A tyrosine juts from a helix of this DNA-binding protein from Bacteroidota, beside a stretch of strand and loop rich in lysine and arginine. The binder facing it is a nanobody, numbered here straight along its chain. Every complex is a computer model, and every binding outcome is a prediction drawn from those models, not a measurement.

Target: MKPFTFDQIPKLMGKLLDKMDHIESLLKSIGPRQKTEDQLFSVNEAAQFLNLSVATLYSKVSRNEIPVFKKGKRLYFSKSELTAWIESGKMLTNEELVKRQL

Starting nanobody: QVQLQESGGGLVQAGGSLRLSCAASGSSVEDNLMTWYRQAPGKQREWVATMIDVDDLEYASSVEGRFTLSRDNAKNTVYLQMNSLKPEDTAVYYCNLWTDRGQYWGQGTQVTVSS

Computed backbone of the complex, before any changes:
């Protein structure tokens, strides 16, 4: 462990305050959450949402092709992550391609 | 180290039965998610059945009513009882155990159903 010099105290205190602010932000994010923005689907609900069979969904899960997480013995799918996953396959219009190049 | 060993495959006539076993070591089948998949030559791996628990079982529509999952916790083994087998059931069958550390696969067991 390297010793601290007195000249380093103001910088170290700033870093500590930044870390405390970050911890406070993380604690607030653990508090009340808006359930309408972060929905979790079961396998059946995710399959219905994606218009896929349950069999197709399990097969994609087995190949790590779709965002999923396991809690205990159940699989869950975040609606927001599934929506982003769908959007990653979006075919851009010519107008959209021109705008992105500008 | 988690290891899975499938067994019980073989050659059987259409209408016959087989029981596949998936014996696990290094992790408990009771505490984790166990799924059977199968792969026929030249085809993608396909979902067959999932055991969430002994009272929470899911089956692909192509096998529902013919295949039955069960578990023996003392042997740390999950079973797939396959009845009324059809030539379309011919495949290598794989078990998958999904733990908090990741997914683990066995090496597979061949099932061949003759017409």
């Amino acid at each position: 462990m390297k010793p601290f010099t007195f000249d380093q105290i103001p910088k170290l205190m700033g870093k500590l305050l930044d870390k405390m602010d970050h911890i406070e932000s993380l604690l607030k994010s653990i508090g009340p959450r808006q359930k309408t923005e972060d929905q979790l689907f079961s396998v059946n609900e995710a399959a219905q949402f994606l218009n896929l069979s349950v069999a197709t969904l399990y097969s994609k899960v087995s190949r790590n092709e779709i965002p999923v997480f396991k809690k205990g013995k159940r699989l869950y799918f975040s609606k927001s992550e599934l929506t982003a996953w769908i959007e990653s396959g979006k075919m851009l219009t010519n107008e959209e391609l021109v705008k992105r190049q500008l | 180290q988690v290891q899975l060993q499938e067994s019980g495959g073989g050659l059987v006539q259409a209408g016959g039965s087989l029981r596949l076993s998936c014996a696990a070591s290094g992790s408990s089948v009771e505490d984790n998610l166990m799924t059977w998949y199968r792969q026929a030559p030249g085809k993608q791996r396909e979902w067959v059945a999932t055991m969430i628990d002994v009272d929470d079982l899911e089956y692909a529509s192509s096998v529902e009513g013919r295949f039955t999952l069960s578990r023996d916790n003392a042997k740390n083994t999950v079973y797939l009882q396959m009845n009324s087998l059809k030539p379309e059931d011919t495949a290598v069958y794989y078990c998958n155990l999904w733990t908090d550390r990741g997914q683990y696969w066995g090496q597979g067991t061949q099932v061949t159903v003759s017409s």

At the outset, the binder's Trp47, Thr50 and Glu58 surround that tyrosine, the target's Tyr58. The binder's Asp53, Asp56 and Asp100 form salt bridges with the target's Lys73, Arg74 and Lys70, respectively. All mutations are in the binder, and each mutant is built on and compared with the reference, the best design so far.

## Positions 56 and 98

Asp56 pairs with target Arg74, and Trp98 rests against target Val61, Lys70 and Leu75. Are p.Asp56Glu and p.Trp98Phe together predicted to favour binding?

They are, and this mutant becomes the reference. Both positions keep their partners, while binder Asn32 and Gln103 gain hydrogen bonds to target Lys70 and Asn64. A longer acid and a smaller ring may let the loops settle better.

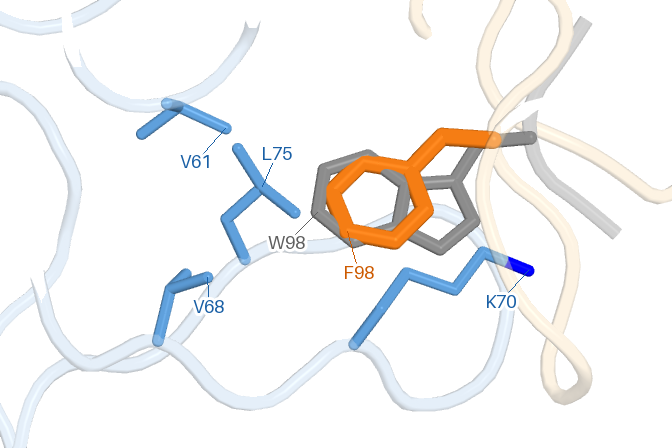
The p.Trp98Phe site with target Val61, Val68, Lys70 and Leu75, showing the old side chain in gray, the new in orange and the target in blue. Here and below, any dashes link polar atoms that lie close in one sampled model; the description keeps to bonds found in a majority of the models.

## Positions 33 and 56

Leu33 lies against target Leu75, and Glu56 pairs with target Arg74. With p.Leu33Trp and p.Glu56Tyr, is the nanobody expected to keep, gain or lose binding?

It is likely to lose a great deal. No reliable complex emerges. Tyrosine cannot form the salt bridge, and tryptophan may be too bulky here.

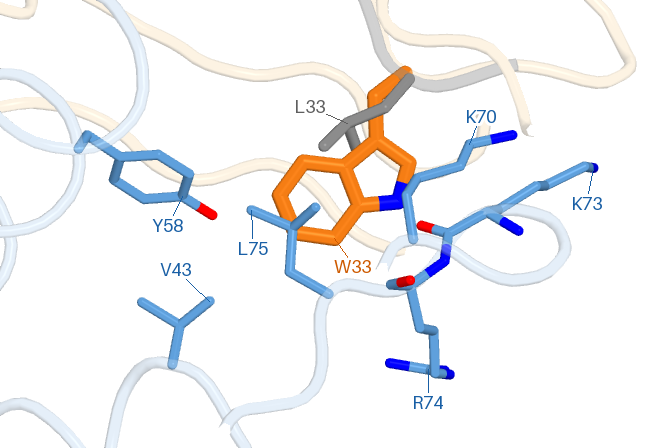
The p.Leu33Trp mutation overlaid on the reference pose, near target Tyr58, Lys73 and Leu75.

## Positions 54 and 100

Val54 has no lasting target contact, while Asp100 pairs with target Lys70. What would you expect from p.Val54Asp with p.Asp100Lys?

Expect much weaker binding. Asp54 finds no stable partner, and Lys100 only grazes target Lys70. In this setting, the salt bridge seems to be lost with nothing to replace it.

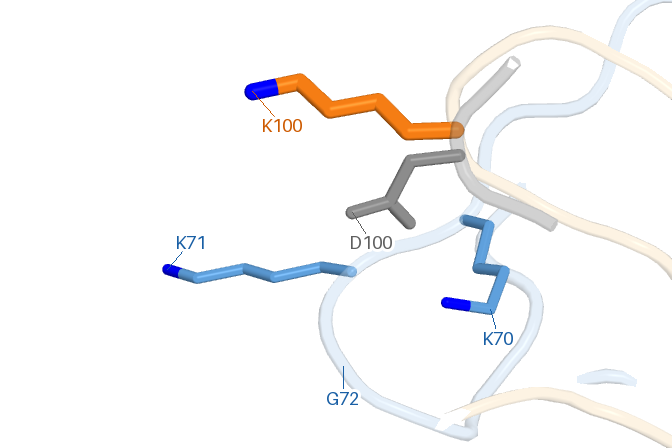
The p.Asp100Lys site with target Lys70, Lys71 and Gly72.

## Positions 33 and 50

Leu33 touches target Leu75, and Thr50 sits against target Tyr58. Should we expect p.Leu33His and p.Thr50Tyr to boost binding?

No, expect a steep decline. The model cannot place this mutant with confidence, perhaps because the new rings crowd the space around target Tyr58.

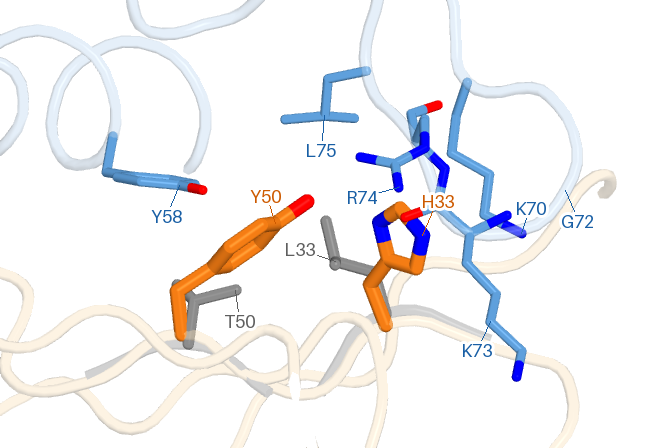
Both p.Leu33His and p.Thr50Tyr overlaid on the reference pose, near target Tyr58 and Leu75.

## Positions 99 and 103

Thr99 brushes target Lys70, while Gln103 hydrogen-bonds to target Asn64 and the backbone of target Val61. Is the predicted binding worse after p.Thr99Asp and p.Gln103Glu?

Yes, far worse, and the pose is uncertain. Glutamate has glutamine's shape, but its side chain cannot donate a hydrogen bond to a backbone carbonyl, which may matter here.

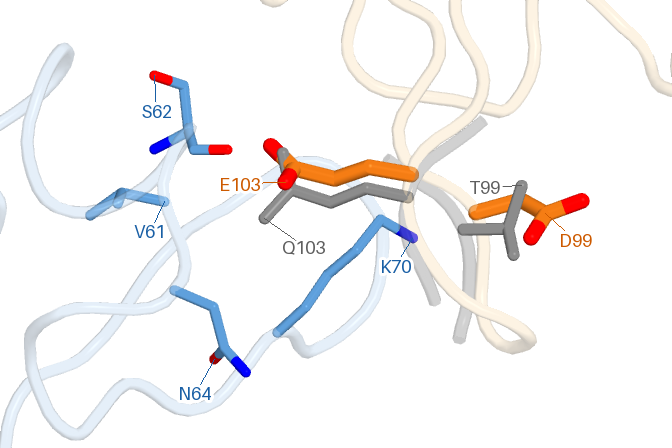
The p.Gln103Glu and p.Thr99Asp sites with target Val61, Asn64 and Lys70.

## Positions 32 and 99

Asn32 hydrogen-bonds to target Lys70, which Thr99 only skims. Do p.Asn32Tyr and p.Thr99Asp make the modelled association less stable?

Yes, it becomes less stable. Tyr32 makes glancing contact with target Lys70, Gly72 and Lys73, and Asp99 forms no salt bridge. The missing hydrogen bond is a plausible cause.

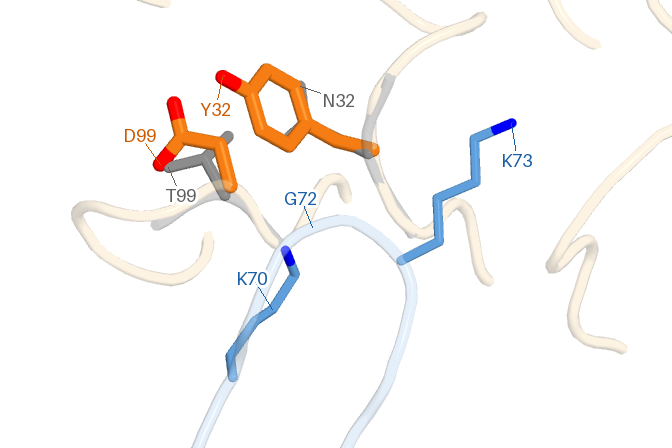
The p.Asn32Tyr and p.Thr99Asp sites with target Lys70, Gly72 and Lys73.

## Positions 32 and 103

Asn32 bonds to target Lys70, and Gln103 to target Val61 and Asn64. Is p.Asn32Pro with p.Gln103Asn predicted to be favourable or unfavourable?

Strongly unfavourable. Pro32 loses the hydrogen bond, Asn103 seems too short to reach its partners, and binder Asp100 loses its salt bridge. New contacts from binder Asp31 to target Lys70, Gly72 and Lys73 apparently cannot compensate.

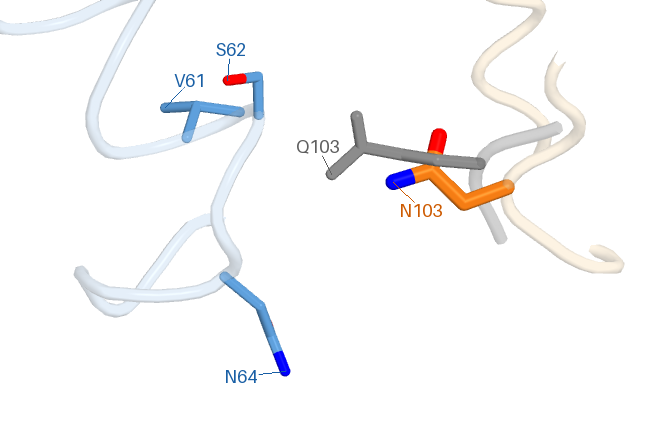
The p.Gln103Asn site with target Val61, Ser62 and Asn64.

## Positions 54 and 99

Val54 holds no steady contact, and Thr99 sits at the fringe of target Lys70. Are p.Val54Asp and p.Thr99Ile expected to keep, gain or lose binding?

A gain is likely, and this mutant becomes the reference. Asp54 now pairs with target Lys11, while Ile99 still hardly meets the target. Binder Asp100 trades its salt bridge for a backbone-to-backbone hydrogen bond with target Lys70, and binder Arg101 lies against target Phe69 and pairs with target Glu81.

Since Asp54 found no partner earlier, its value seems to depend on context. Isoleucine favours an extended backbone and may help reshape the third binding loop, CDR3.

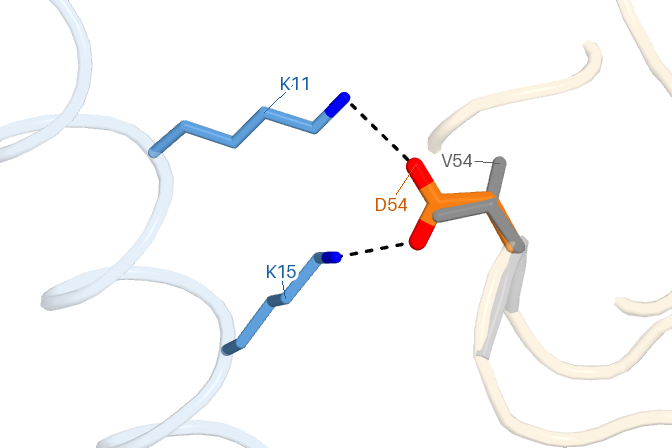
The p.Val54Asp site with target Lys11 and Lys15, the previous binder overlaid on the new pose.

## Positions 58 and 101

The binder's Glu58 hydrogen-bonds to the target's Tyr58, and binder Arg101 meets target Phe69 and Glu81. What would you expect from p.Glu58Leu with p.Arg101Phe?

Expect far weaker binding, with no dependable pose. These hydrophobic side chains can supply neither the hydrogen bond nor the salt bridge, and either loss could be responsible.

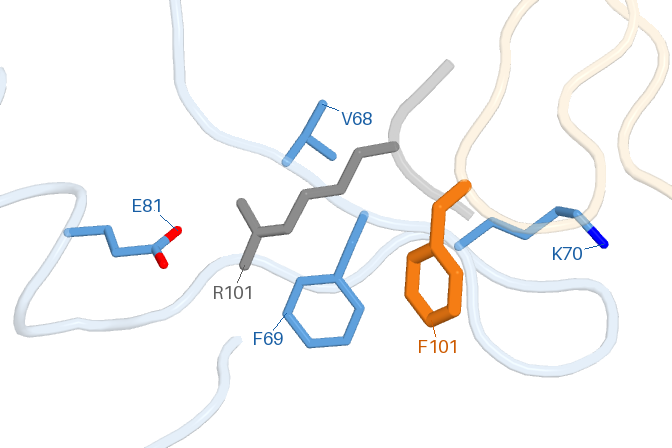
The p.Arg101Phe mutation overlaid on the reference pose, near target Phe69 and Glu81.

## Positions 31 and 98

Asp31 skims target Lys70, Gly72 and Lys73, while Phe98 nestles among target Val61, Val68, Lys70 and Leu75. Should we expect a boost from p.Asp31Arg and p.Phe98Tyr?

No, a large drop is predicted. Arg31 stays peripheral, and Tyr98 loses touch with target Val68. A positive charge beside lysines may be unwelcome, as may a hydroxyl in a greasy hollow.

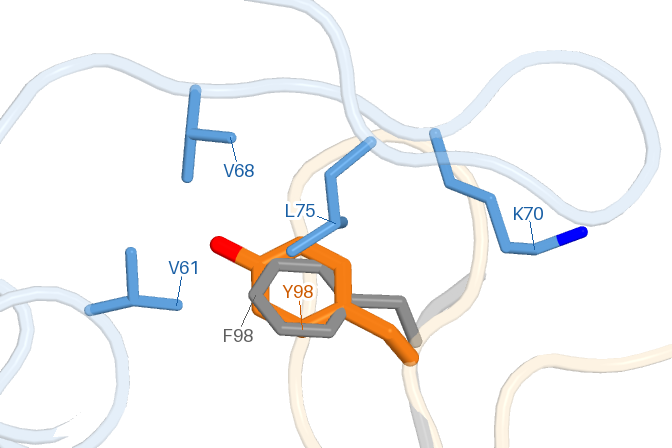
The p.Phe98Tyr site with target Val61, Val68, Lys70 and Leu75.

## Positions 30 and 32

Glu30 makes a backbone hydrogen bond with target Lys73, and Asn32 bonds to target Lys70. Do p.Glu30Ser and p.Asn32Leu make a worse predicted binder?

Yes, much worse, and no convincing pose appears. Leucine's side chain cannot hydrogen-bond, and serine removes a negative charge that probably suits this basic surface.

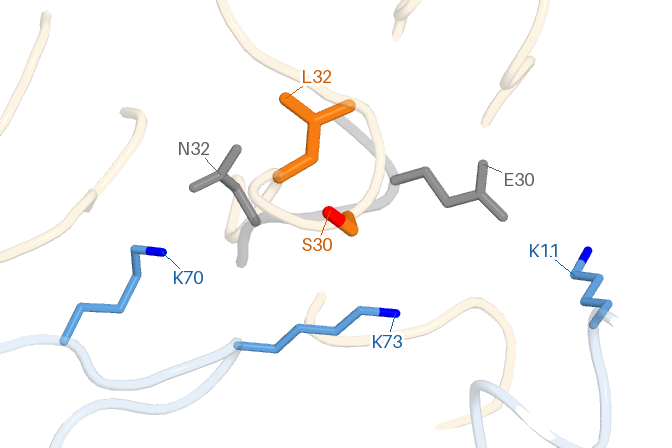
Both p.Glu30Ser and p.Asn32Leu overlaid on the reference pose, near target Lys11, Lys70 and Lys73.

## Positions 33 and 50 again

Leu33 now rests on target Lys73 and Leu75, and Thr50 on target Tyr58. Do p.Leu33Phe and p.Thr50Ile destabilize the modelled complex?

Yes, severely. Phe33 also reaches target Lys70 and Arg74, and Ile50 still meets target Tyr58. However, binder Trp47 and Ile52 lose target Val54 and Arg74, respectively, suggesting that added bulk displaces its neighbours.

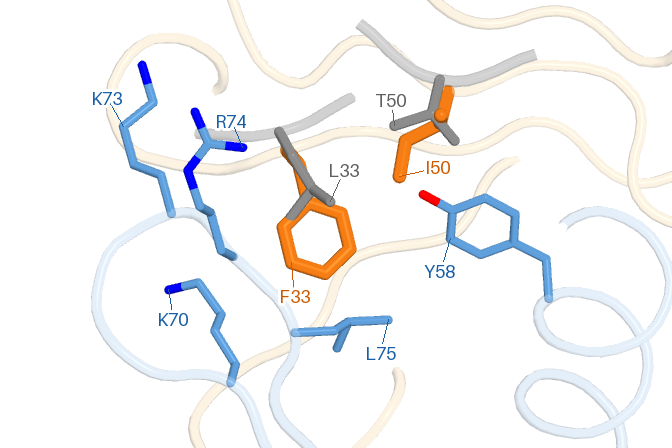
The p.Leu33Phe and p.Thr50Ile sites with target Tyr58, Lys73, Arg74 and Leu75.

## Positions 31 and 50

Asp31 lightly touches the target around Gly72, and Thr50 lies against target Tyr58. Are p.Asp31Asn and p.Thr50Pro favourable in the prediction?

They are highly unfavourable, leaving no trustworthy pose. Proline may distort the binder's strand, and asparagine gives up a charge near target lysines.

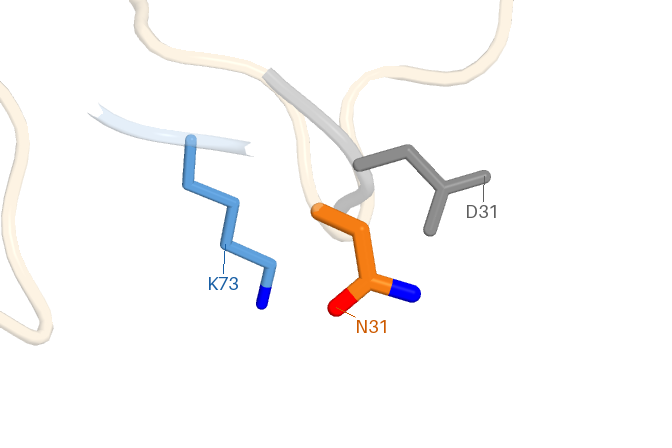
The p.Asp31Asn mutation overlaid on the reference pose, beside target Lys73.

## Positions 52 and 103

Ile52 leans on target Lys73 and Arg74, and Gln103 bonds to target Val61 and Asn64. Should we expect p.Ile52Trp and p.Gln103Trp to keep, gain or lose binding?

A heavy loss is likely. The model settles on no clear arrangement. The large rings may not fit, and tryptophan cannot reproduce glutamine's amide bonding.

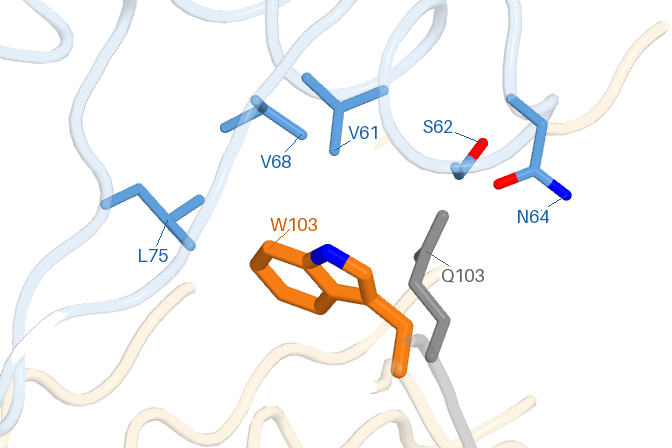
The p.Gln103Trp mutation overlaid on the reference pose, near target Val61, Ser62 and Asn64.

## Positions 33 and 100

Leu33 contacts target Lys73 and Leu75, and Asp100 bonds backbone to backbone with target Lys70. What would you expect from p.Leu33Gln with p.Asp100Lys?

Expect stronger binding, and this mutant becomes the reference. Gln33 still rests on target Leu75, and hydrogen-bonds to target Tyr58 and the backbone of target Leu75. Its own backbone bonds to that of target Lys73. The slim amide seems to satisfy polar groups that leucine cannot.

Lys100 keeps the backbone bond, and is perhaps tolerated now because there is no salt bridge left to lose. Elsewhere, binder Asn32 settles against target Lys70, while binder Arg45 loses a hydrogen bond to target Arg63.

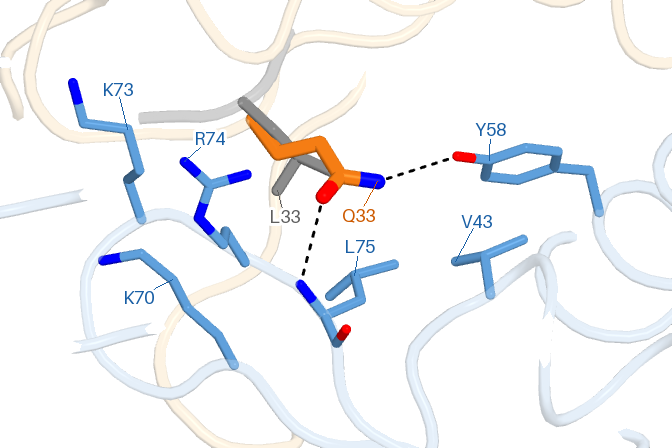
The p.Leu33Gln site with target Tyr58, Lys73 and Leu75.

## Positions 101 and 103

Arg101 engages target Phe69 and Glu81, while Gln103 bonds to target Val61 and Asn64. Is a boost expected from p.Arg101Asn and p.Gln103Leu?

No, expect a sharp decline, with the binder's placement unresolved. Asparagine lacks arginine's charge and reach, and leucine lacks the amide, so CDR3 probably loses its polar anchors.

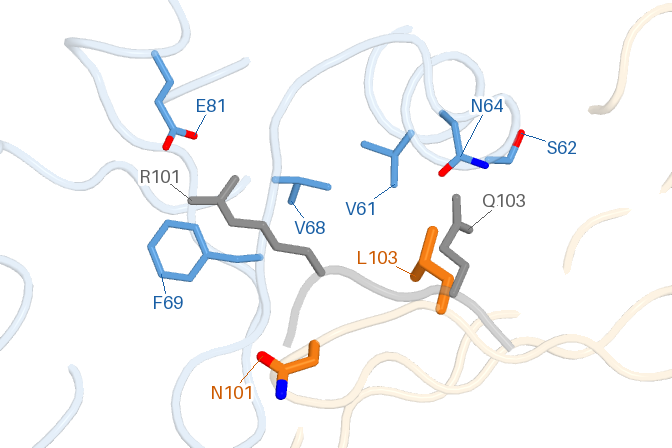
Both p.Gln103Leu and p.Arg101Asn overlaid on the reference pose, near target Val61, Asn64, Phe69 and Glu81.

## Positions 33 and 56 again

Gln33 bonds to target Tyr58, Lys73 and Leu75, and Glu56 now pairs with target Lys19 and Arg74. Is predicted binding worse after p.Gln33Met and p.Glu56Asp?

Yes, far worse. Met33 lies against target Lys73, Arg74 and Leu75 without the hydrogen bonds, and the shorter Asp56 keeps only target Arg74. Binder Asn32 no longer rests on target Lys70. These polar and packing losses seem to outweigh backbone hydrogen bonds gained by binder Arg45 and Phe98.

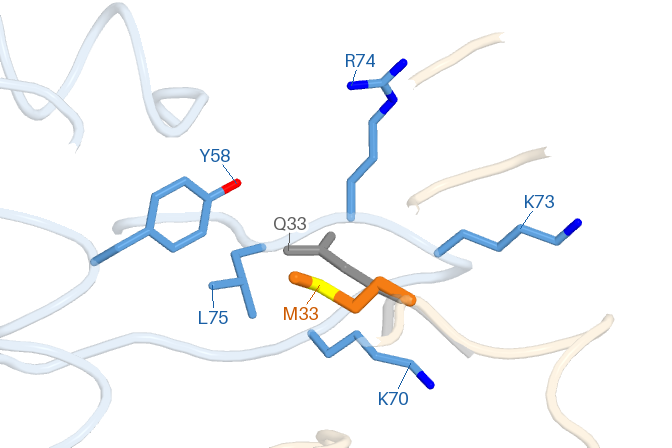
The p.Gln33Met site with target Tyr58, Lys73 and Leu75, the reference overlaid on the new pose.

## What this target wants

The best design carries p.Leu33Gln, p.Val54Asp, p.Asp56Glu, p.Trp98Phe, p.Thr99Ile and p.Asp100Lys. Its interface is modelled confidently, and its predicted binding is far better than at the start.

Final nanobody: QVQLQESGGGLVQAGGSLRLSCAASGSSVEDNQMTWYRQAPGKQREWVATMIDDDELEYASSVEGRFTLSRDNAKNTVYLQMNSLKPEDTAVYYCNLFIKRGQYWGQGTQVTVSS

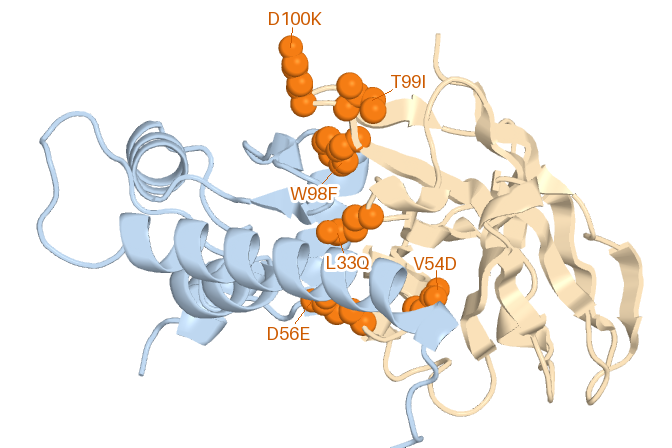
The final complex, with the target pale blue, the binder pale orange and the changed side chains as orange spheres.

Mutations always come in pairs here, so each position's role is an inference. Around target Tyr58, the predictions favour a slim, hydrogen-bonding glutamine at binder position 33 and a small threonine at 50, supported by binder Tyr37, Trp47 and Glu58. They favour phenylalanine at 98 for the hollow lined by target Val61, Val68 and Leu75.

For the target's Lys73, Lys11 and Lys19/Arg74, they favour acids at binder positions 53, 54 and 56, the last being the longer glutamate. Target Glu81 calls for the opposite charge, arginine at 101. Amides suit binder positions 32 and 103, while 100 bonds through its backbone, with isoleucine beside it at 99.

The predictions argue against rings at binder positions 33, 50 and 52, proline at 32 or 50, and side chains that give up the hydrogen bonds of binder Asn32, Gln33 or Gln103.